Redesigning a minibinder for the thioesterase TesC

The surface covered on TesC, a bacterial long-chain acyl-CoA thioesterase, consists of an exposed β-strand edge, the helical face beside it and the loops nearby. A 73-residue minibinder lays its first helix against this patch and pairs its third strand with the edge. All structures and binding outcomes here are computed, and none has been checked by experiment.

Target sequence: MKKQVYTYPITIKEVYLDLYGHVNNATYLTLFEEARWDLSNQNGYGVEKIKETGQGPVILEVTMRFLKELRLRDKINIETSVVSYEKKIGKLLQKMVRESEICCTAEFTIGLFDLKERKLIPPTPEWLKVIGYSVET

Starting binder: SSDRDVRIYDKDGRYLAQVRMRAAAAELDFEKLMKEALALLSGFRPYNREVRFKIRFDEDDDLITVFMTVSRR

Predicted starting complex, target first:
């Protein structure tokens, strides 16, 4: 399997901080989400596509590890990659990287959800392409 | 906001908190639920911690349950 790593650059801004001057706990998830939407939009699977197909991503599990604190004006890259996708269940990994330091990680267990039938379905070729999953050559 | 059943547990399975949310499950932003669960730990710094979310959809009740576990890294 060839691993494709999508990169989304972010600079830590004042609006991300809590009252204590630290990145708000929930903002870590928000920034990870922005990176995933940026990838999906670039690959043509934004909100409008989800409406058209009636099929969209669902998160089943997330494991987050907070390794090093992010500070105001830190320049980070959010790396996104698919680790594996077996039957209906995919594993997606995101990292916040500051100058080669891994500051935070999130591993997602995901699937493709049929909104009308309210159940998981196998990934479509289009969905796999959107999330950057490719066969290693 | 809508009533939804979001339950938060520590690494030992001990209940910490619950946010009840209901009826919007079909249109629900799972990201929002996880963010709300993290926000319940306002002032808590998860530094050097592993935070795990498990999400279950209960079709019978139209409820989503989010389990949040915090453990040492």

Every change is made in the binder, and target residues are identified as such. Each step is compared with the baseline, the best design up to that point.

Step 1. What follows from K35F+Y47F+F53K+F57Y, spread over the first helix, a loop and the third strand?

Result: The design is far less likely to bind, by the model, which finds no reliable placement for it. In the baseline, K35 forms a salt bridge with target E33, and F53 rests against target L29 and V62. Removing that charge pair and putting lysine into a hydrophobic site are plausible causes, but no change is tested alone. The starting design remains the baseline.

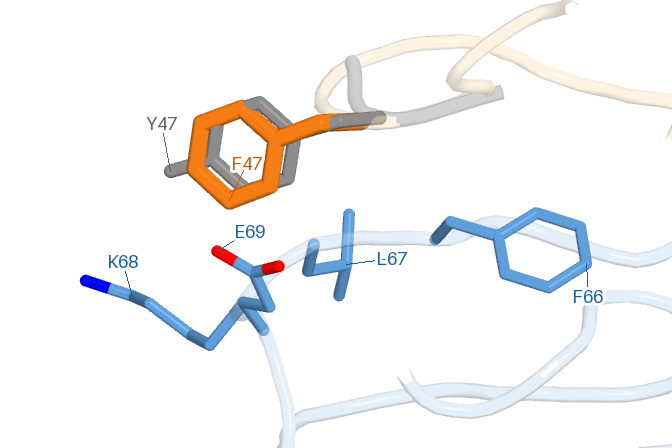
Y47F near target F66, L67, K68 and E69, with the old side chain gray, the new one orange and target residues blue. These views use one predicted model apiece and draw its polar contacts as dashes; only those that persist from model to model count as bonds in the text.

Step 2. How does P46V+Y47M, in the loop before the third strand, affect the design?

Result: Predicted affinity rises, and both changes join the baseline. Valine keeps proline's contacts with target N25 and F66. Where tyrosine met target L67 and K68, methionine also reaches F66 and E69. A flexible side chain may follow this target loop more closely, though removing proline's backbone constraint could also contribute.

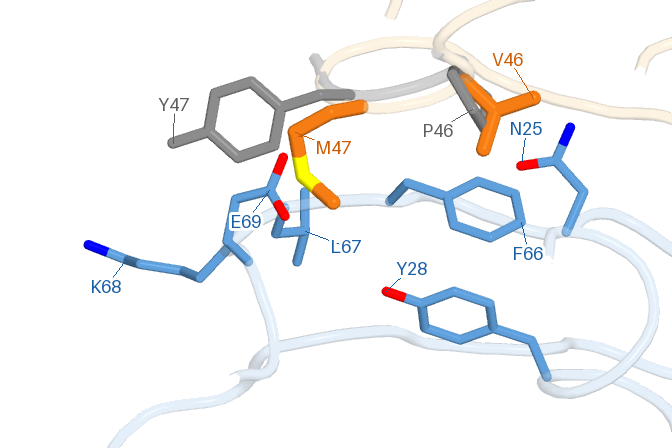
P46V+Y47M with target N25, Y28 and F66 through E69.

Step 3. What about E31R in the first helix, combined with N48I+F53L+I55K in the third strand?

Result: A much weaker binder is expected, so the baseline stays. The binder shifts on the target. R31 pairs with target E33, replacing glutamate's salt bridge to target R36. I48 loses the backbone hydrogen bond to target F66, L53 no longer reaches target L29, and K55 gives up isoleucine's hydrophobic contact with target I59 and L60. Poorer packing along the strand probably contributes.

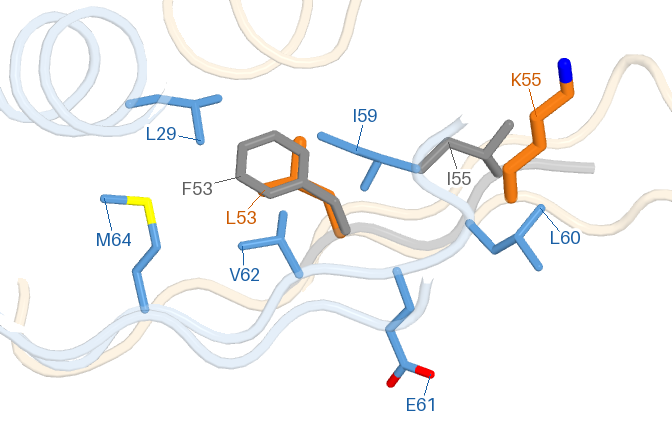
F53L+I55K with target L29, I59 through V62, and M64.

Step 4. Where does F30I+K32N+G43H+E59K, in the first helix and two loops, take the design?

Result: It is expected to be a stronger binder and becomes the baseline. The contacts do not explain why. I30 only grazes target V58 and I59, which phenylalanine lay against, and the other changed positions have no lasting target contact before or after. Binder E31 does gain contact with target I59.

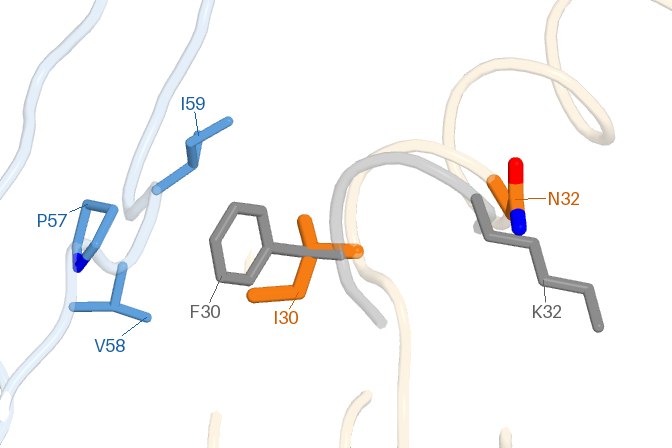
F30I+K32N near target P57, V58 and I59.

Step 5. What does R49F do near the start of the third strand?

Result: Predicted affinity falls, and arginine stays. Phenylalanine keeps the backbone hydrogen bond to target F66 and adds side-chain contact with it. However, binder V46 loses target N25 and F66, and binder F44 loses its backbone hydrogen bond to target N25. The new ring seems to gain its place at the expense of the neighboring loop.

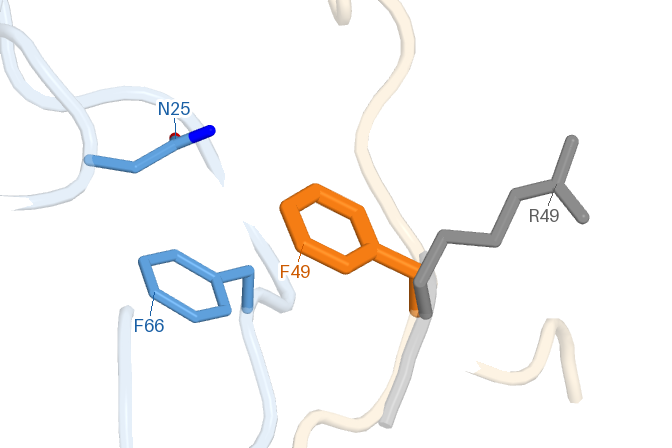
R49F with target N25 and F66.

Step 6. How does the design respond to E31H in the first helix plus H43Y in the following loop?

Result: By the model, it is less likely to bind, and both changes are dropped. Histidine avoids glutamate's like-charge approach to target E33, but turns the salt bridge with target R36 into a hydrogen bond and loses target I59. Position 43 stays clear of the target, while binder F44 again loses its bond to target N25. Either change could be responsible.

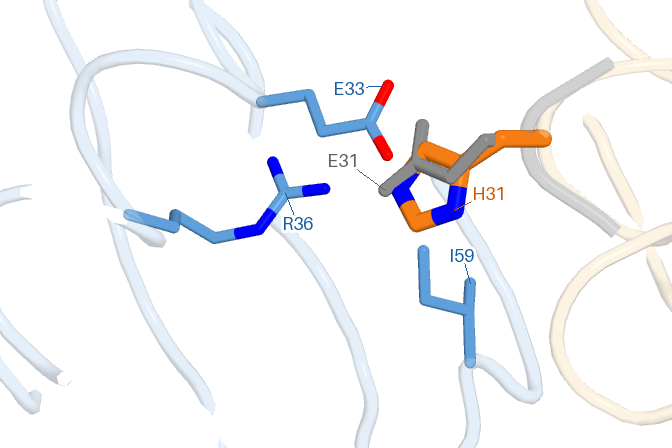
E31H with target E33, R36 and I59.

Step 7. What comes of M34K+S42N+M47A+R49E, running from the first helix to the third strand?

Result: Predicted affinity falls sharply, with no dependable bound arrangement, and the baseline holds. M34 had nestled against target I59 and V62, an unfavorable setting for a charge. Alanine is also too short to cover target F66 through E69 as M47 did. Both are reasonable suspects, but their effects cannot be separated.

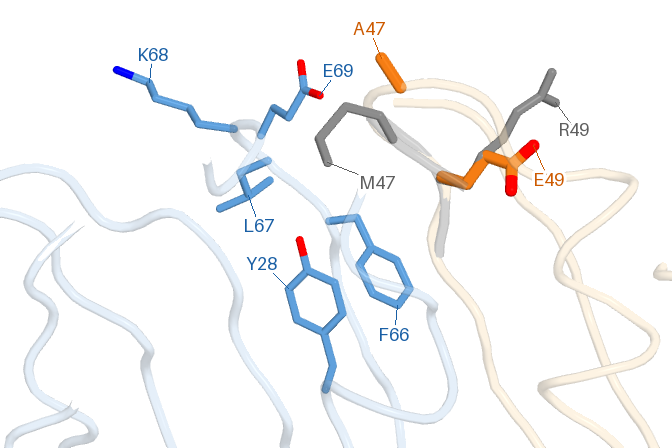
M47A+R49E near target Y28 and F66 through E69.

Step 8. What happens with A24E+N48W+R52W+R73L, which includes two tryptophans in the third strand?

Result: The model makes binding far less likely and cannot settle on a complex, so nothing is kept. N48 had bonded to target F66 through its backbone, and R52 had brushed target V62 and T63. Large rings might obstruct the strand pairing, though without a trustworthy structure this is conjecture.

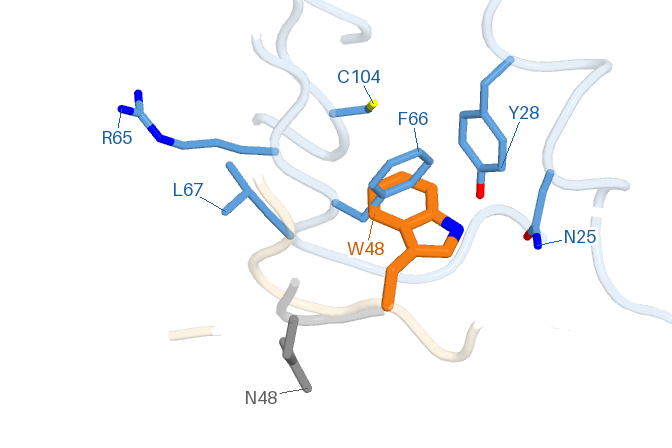
N48W, laid onto the earlier design's pose, near target N25, Y28, R65, F66 and L67.

Step 9. What is the effect of M34A in the first helix?

Result: Predicted affinity drops steeply, and methionine is retained. Alanine cannot reach target I59 and V62 and merely skims target L29. Binder F53 also loses target L29, and binder I55 loses both its packing and its backbone hydrogen bond with target L60. This isolated change suggests that M34 fills a hydrophobic space and helps seat the adjacent strand, consistent with the M34K design in step 7.

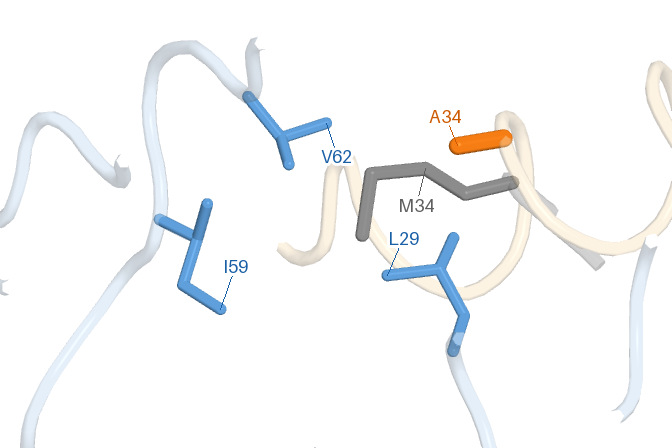
M34A with target L29, I59 and V62.

Step 10. How does F57Y, in the third strand, fare by itself?

Result: A stronger binder is expected, and Y57 enters the baseline. Phenylalanine hardly met target R118, whereas tyrosine lies against both R118 and target F113, although binder K35 loses target A26. A ring with a polar tip plausibly suits this mixed aromatic and charged patch. The same change appeared in step 1, so its companions probably caused that outcome.

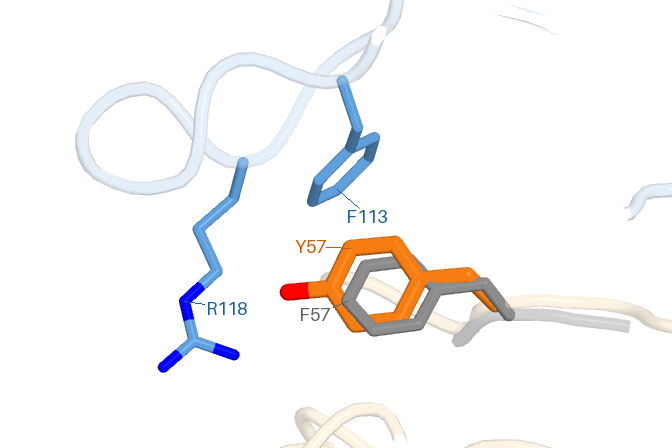
F57Y with target F113 and R118.

Step 11. What does K35T+A39L in the first helix, together with N48Q+I55V in the third strand, produce?

Result: The design is expected to be a weaker binder and is set aside. Threonine loses lysine's salt bridge to target E33 and only brushes target L29 and T30, while binder F53 also loses L29. These losses may outweigh the new contact of L39 with target A26 and the hydrogen bond from Q48 to the target L67 backbone. V55 keeps isoleucine's partners.

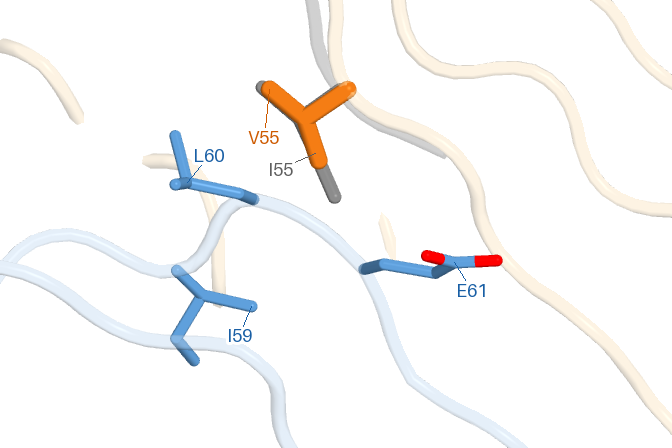
I55V with target I59, L60 and E61.

Step 12. How do the changes A25N+N48G+R73Q, in a loop, the third strand and the C-terminus, turn out?

Result: Predicted affinity falls, leaving the baseline in place. N25 in the binder lacks the backbone hydrogen bond that A25 made to target R118, and binder Y57 loses target F113 and R118. G48 keeps its backbone bond to target F66, while Q73 trades contact with target L67 for a hydrogen bond to the F66 backbone. Loosening around R118 is one possible explanation.

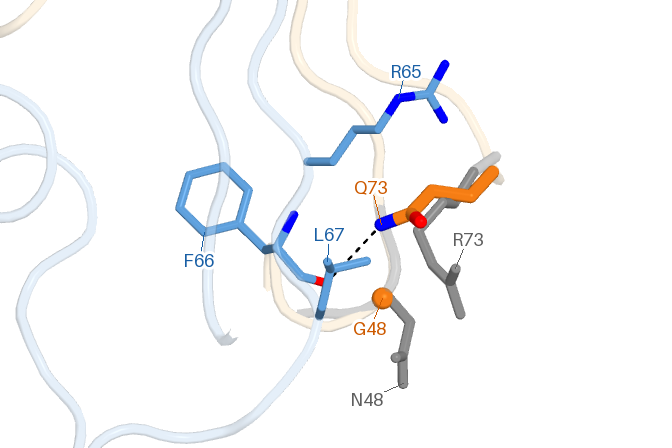
N48G+R73Q with target R65, F66 and L67.

Step 13. What follows from the conservative pair F44Y+I55V, in a loop and the third strand?

Result: Binding becomes less likely, by the model, and neither change is kept. Y44 loses phenylalanine's backbone hydrogen bond to target N25. V55 still contacts target I59 and L60, but binder Y57 again parts from target F113 and R118. Both designs carrying I55V have predicted affinity below the baseline, yet neither isolates it.

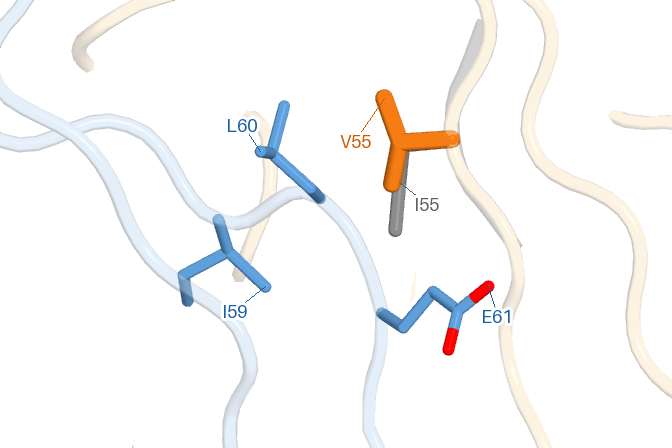
I55V beside target I59, L60 and E61.

Step 14. What happens when R45K+R52N replaces a loop arginine and a strand arginine?

Result: The model expects a weaker binder, so both arginines stay. R45 lay against target H22 and formed a salt bridge with target E69, and lysine holds neither despite its matching charge. Arginine's longer reach and flat end may matter here. New hydrogen bonds from N52 to target E61, T63 and the V62 backbone apparently do not compensate.

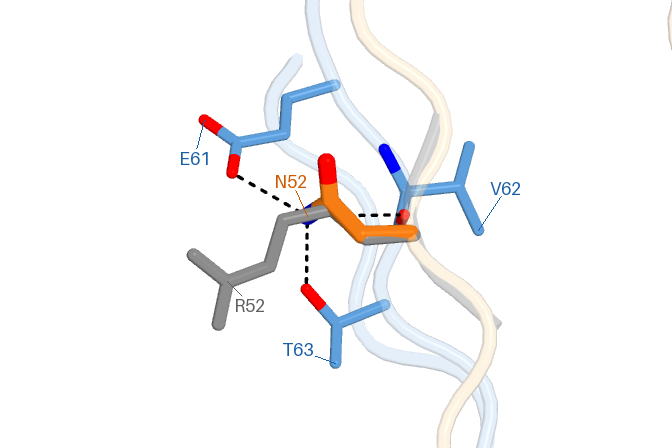
R52N with target E61, V62 and T63.

Step 15. How does A17V in the second strand, with A26P+E27I at the start of the first helix, perform?

Result: Predicted affinity rises, and all three changes are carried forward. A26 only grazed target R118, and E27 had no stable partner. Now P26 meets target F113 and L115, and I27 sits against target G56, P57 and L115. Binder L28 also gains target W37, and binder F53 gains target M64. V17 makes no lasting contact, so the wider hydrophobic footprint is the likelier cause.

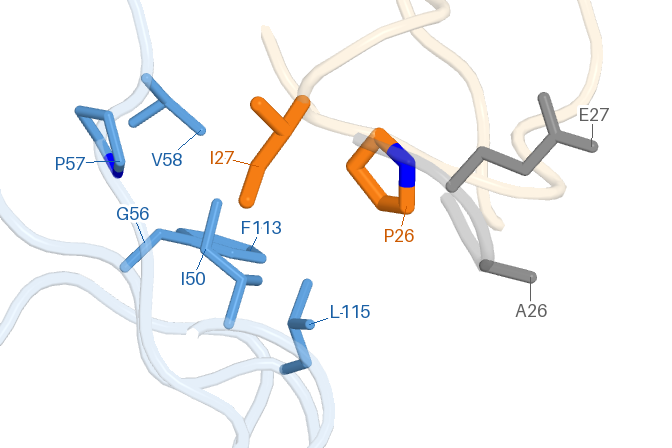
A26P+E27I, with the old binder laid onto the new pose, near target I50, G56, P57, V58, F113 and L115.

Step 16. What does R49A do in the third strand?

Result: Predicted affinity is about the same, and the baseline keeps arginine. Alanine makes the same backbone hydrogen bond to target F66. Read alongside step 5, this suggests that the position contributes through its backbone and needs no long side chain, although an aromatic ring can disturb its neighbors.

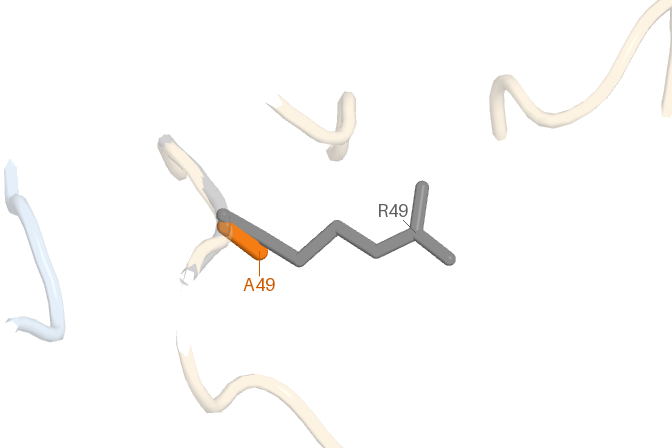
R49A, with no target residue near enough to be drawn.

Step 17. What is the outcome of E31Y+L38F+A39G, all in the first helix?

Result: The design is less likely to bind, by the model, and is discarded. Y31 contacts target L29, E33, R36 and I59 but cannot form the R36 salt bridge. F38 adds target F66 to leucine's partners, target N25, A26 and L29. Meanwhile, binder L28, K35 and F53 lose target W37, T30 and M64, respectively. The rings may unseat the helix, and glycine may destabilize it.

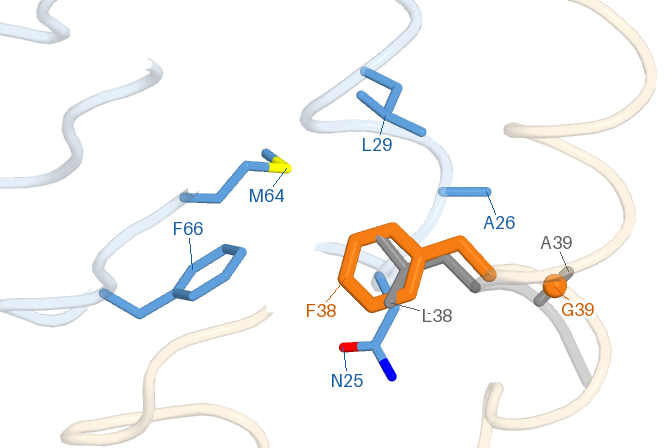
L38F+A39G with target N25, A26, L29, M64 and F66.

Step 18. How does L16F+D61S+D62N+R73Q, spread over two strands, a loop and the C-terminus, fare?

Result: It is expected to be a stronger binder and becomes the baseline. N62 gives up aspartate's salt bridge to target R118, and the other changed residues make no lasting target contact. However, binder Y57 gains a hydrogen bond to target R118, binder K59 bonds to the target E117 backbone, and binder K54 meets target E61. Removing the aspartates may let this region settle differently, though no single change can be credited.

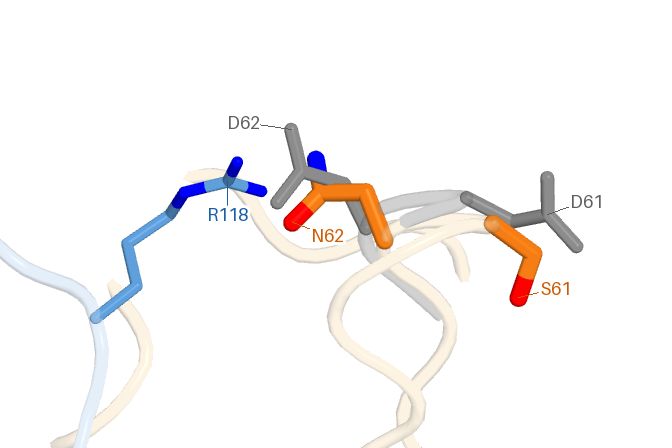
D61S+D62N near target R118.

The best design overall combines steps 2, 4, 10, 15 and 18. Its predicted affinity is far above that of the starting binder, and its interface is modelled with confidence.

Final binder: SSDRDVRIYDKDGRYFVQVRMRAAAPILDIENLMKEALALLSHFRVMNREVRFKIRYDKDSNLITVFMTVSRQ

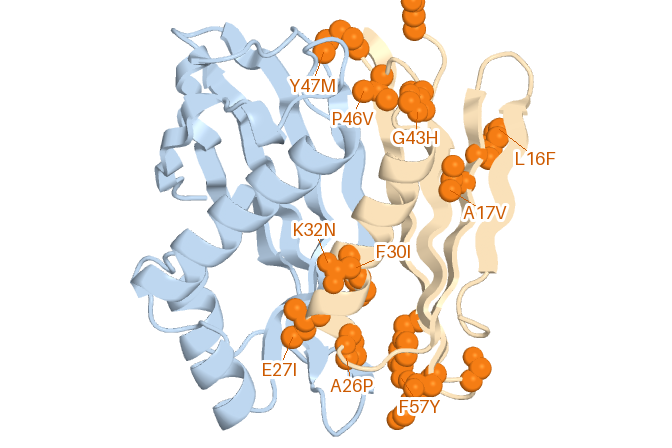
The whole final complex, with the target pale blue, the binder pale orange and side chains that differ from the start as orange spheres.

The predictions favor a binder strand that pairs with the backbone of target L60, V62, M64 and F66, with hydrophobic F53 and I55 alongside. They also favor a long nonpolar side chain at binder position 34, against target I59 and V62, and tyrosine at 57, against target F113 and R118. Those two preferences rest on single changes. Grouped changes support nonpolar P26 and I27 around target P57, F113 and L115, and V46 and M47 around target F66.

Among charges, the predictions favor keeping binder E31, K35 and R45, paired with target R36, E33 and E69, respectively, although none was changed alone. The salt bridge from binder D62 appears dispensable. They disfavor shortening M34, an aromatic ring at binder position 49 and, less certainly, lysine at the hydrophobic positions 34, 53 and 55. Added contacts are best avoided when they displace existing ones, particularly the hold of the binder's loop on target N25 and of its Y57 on target R118.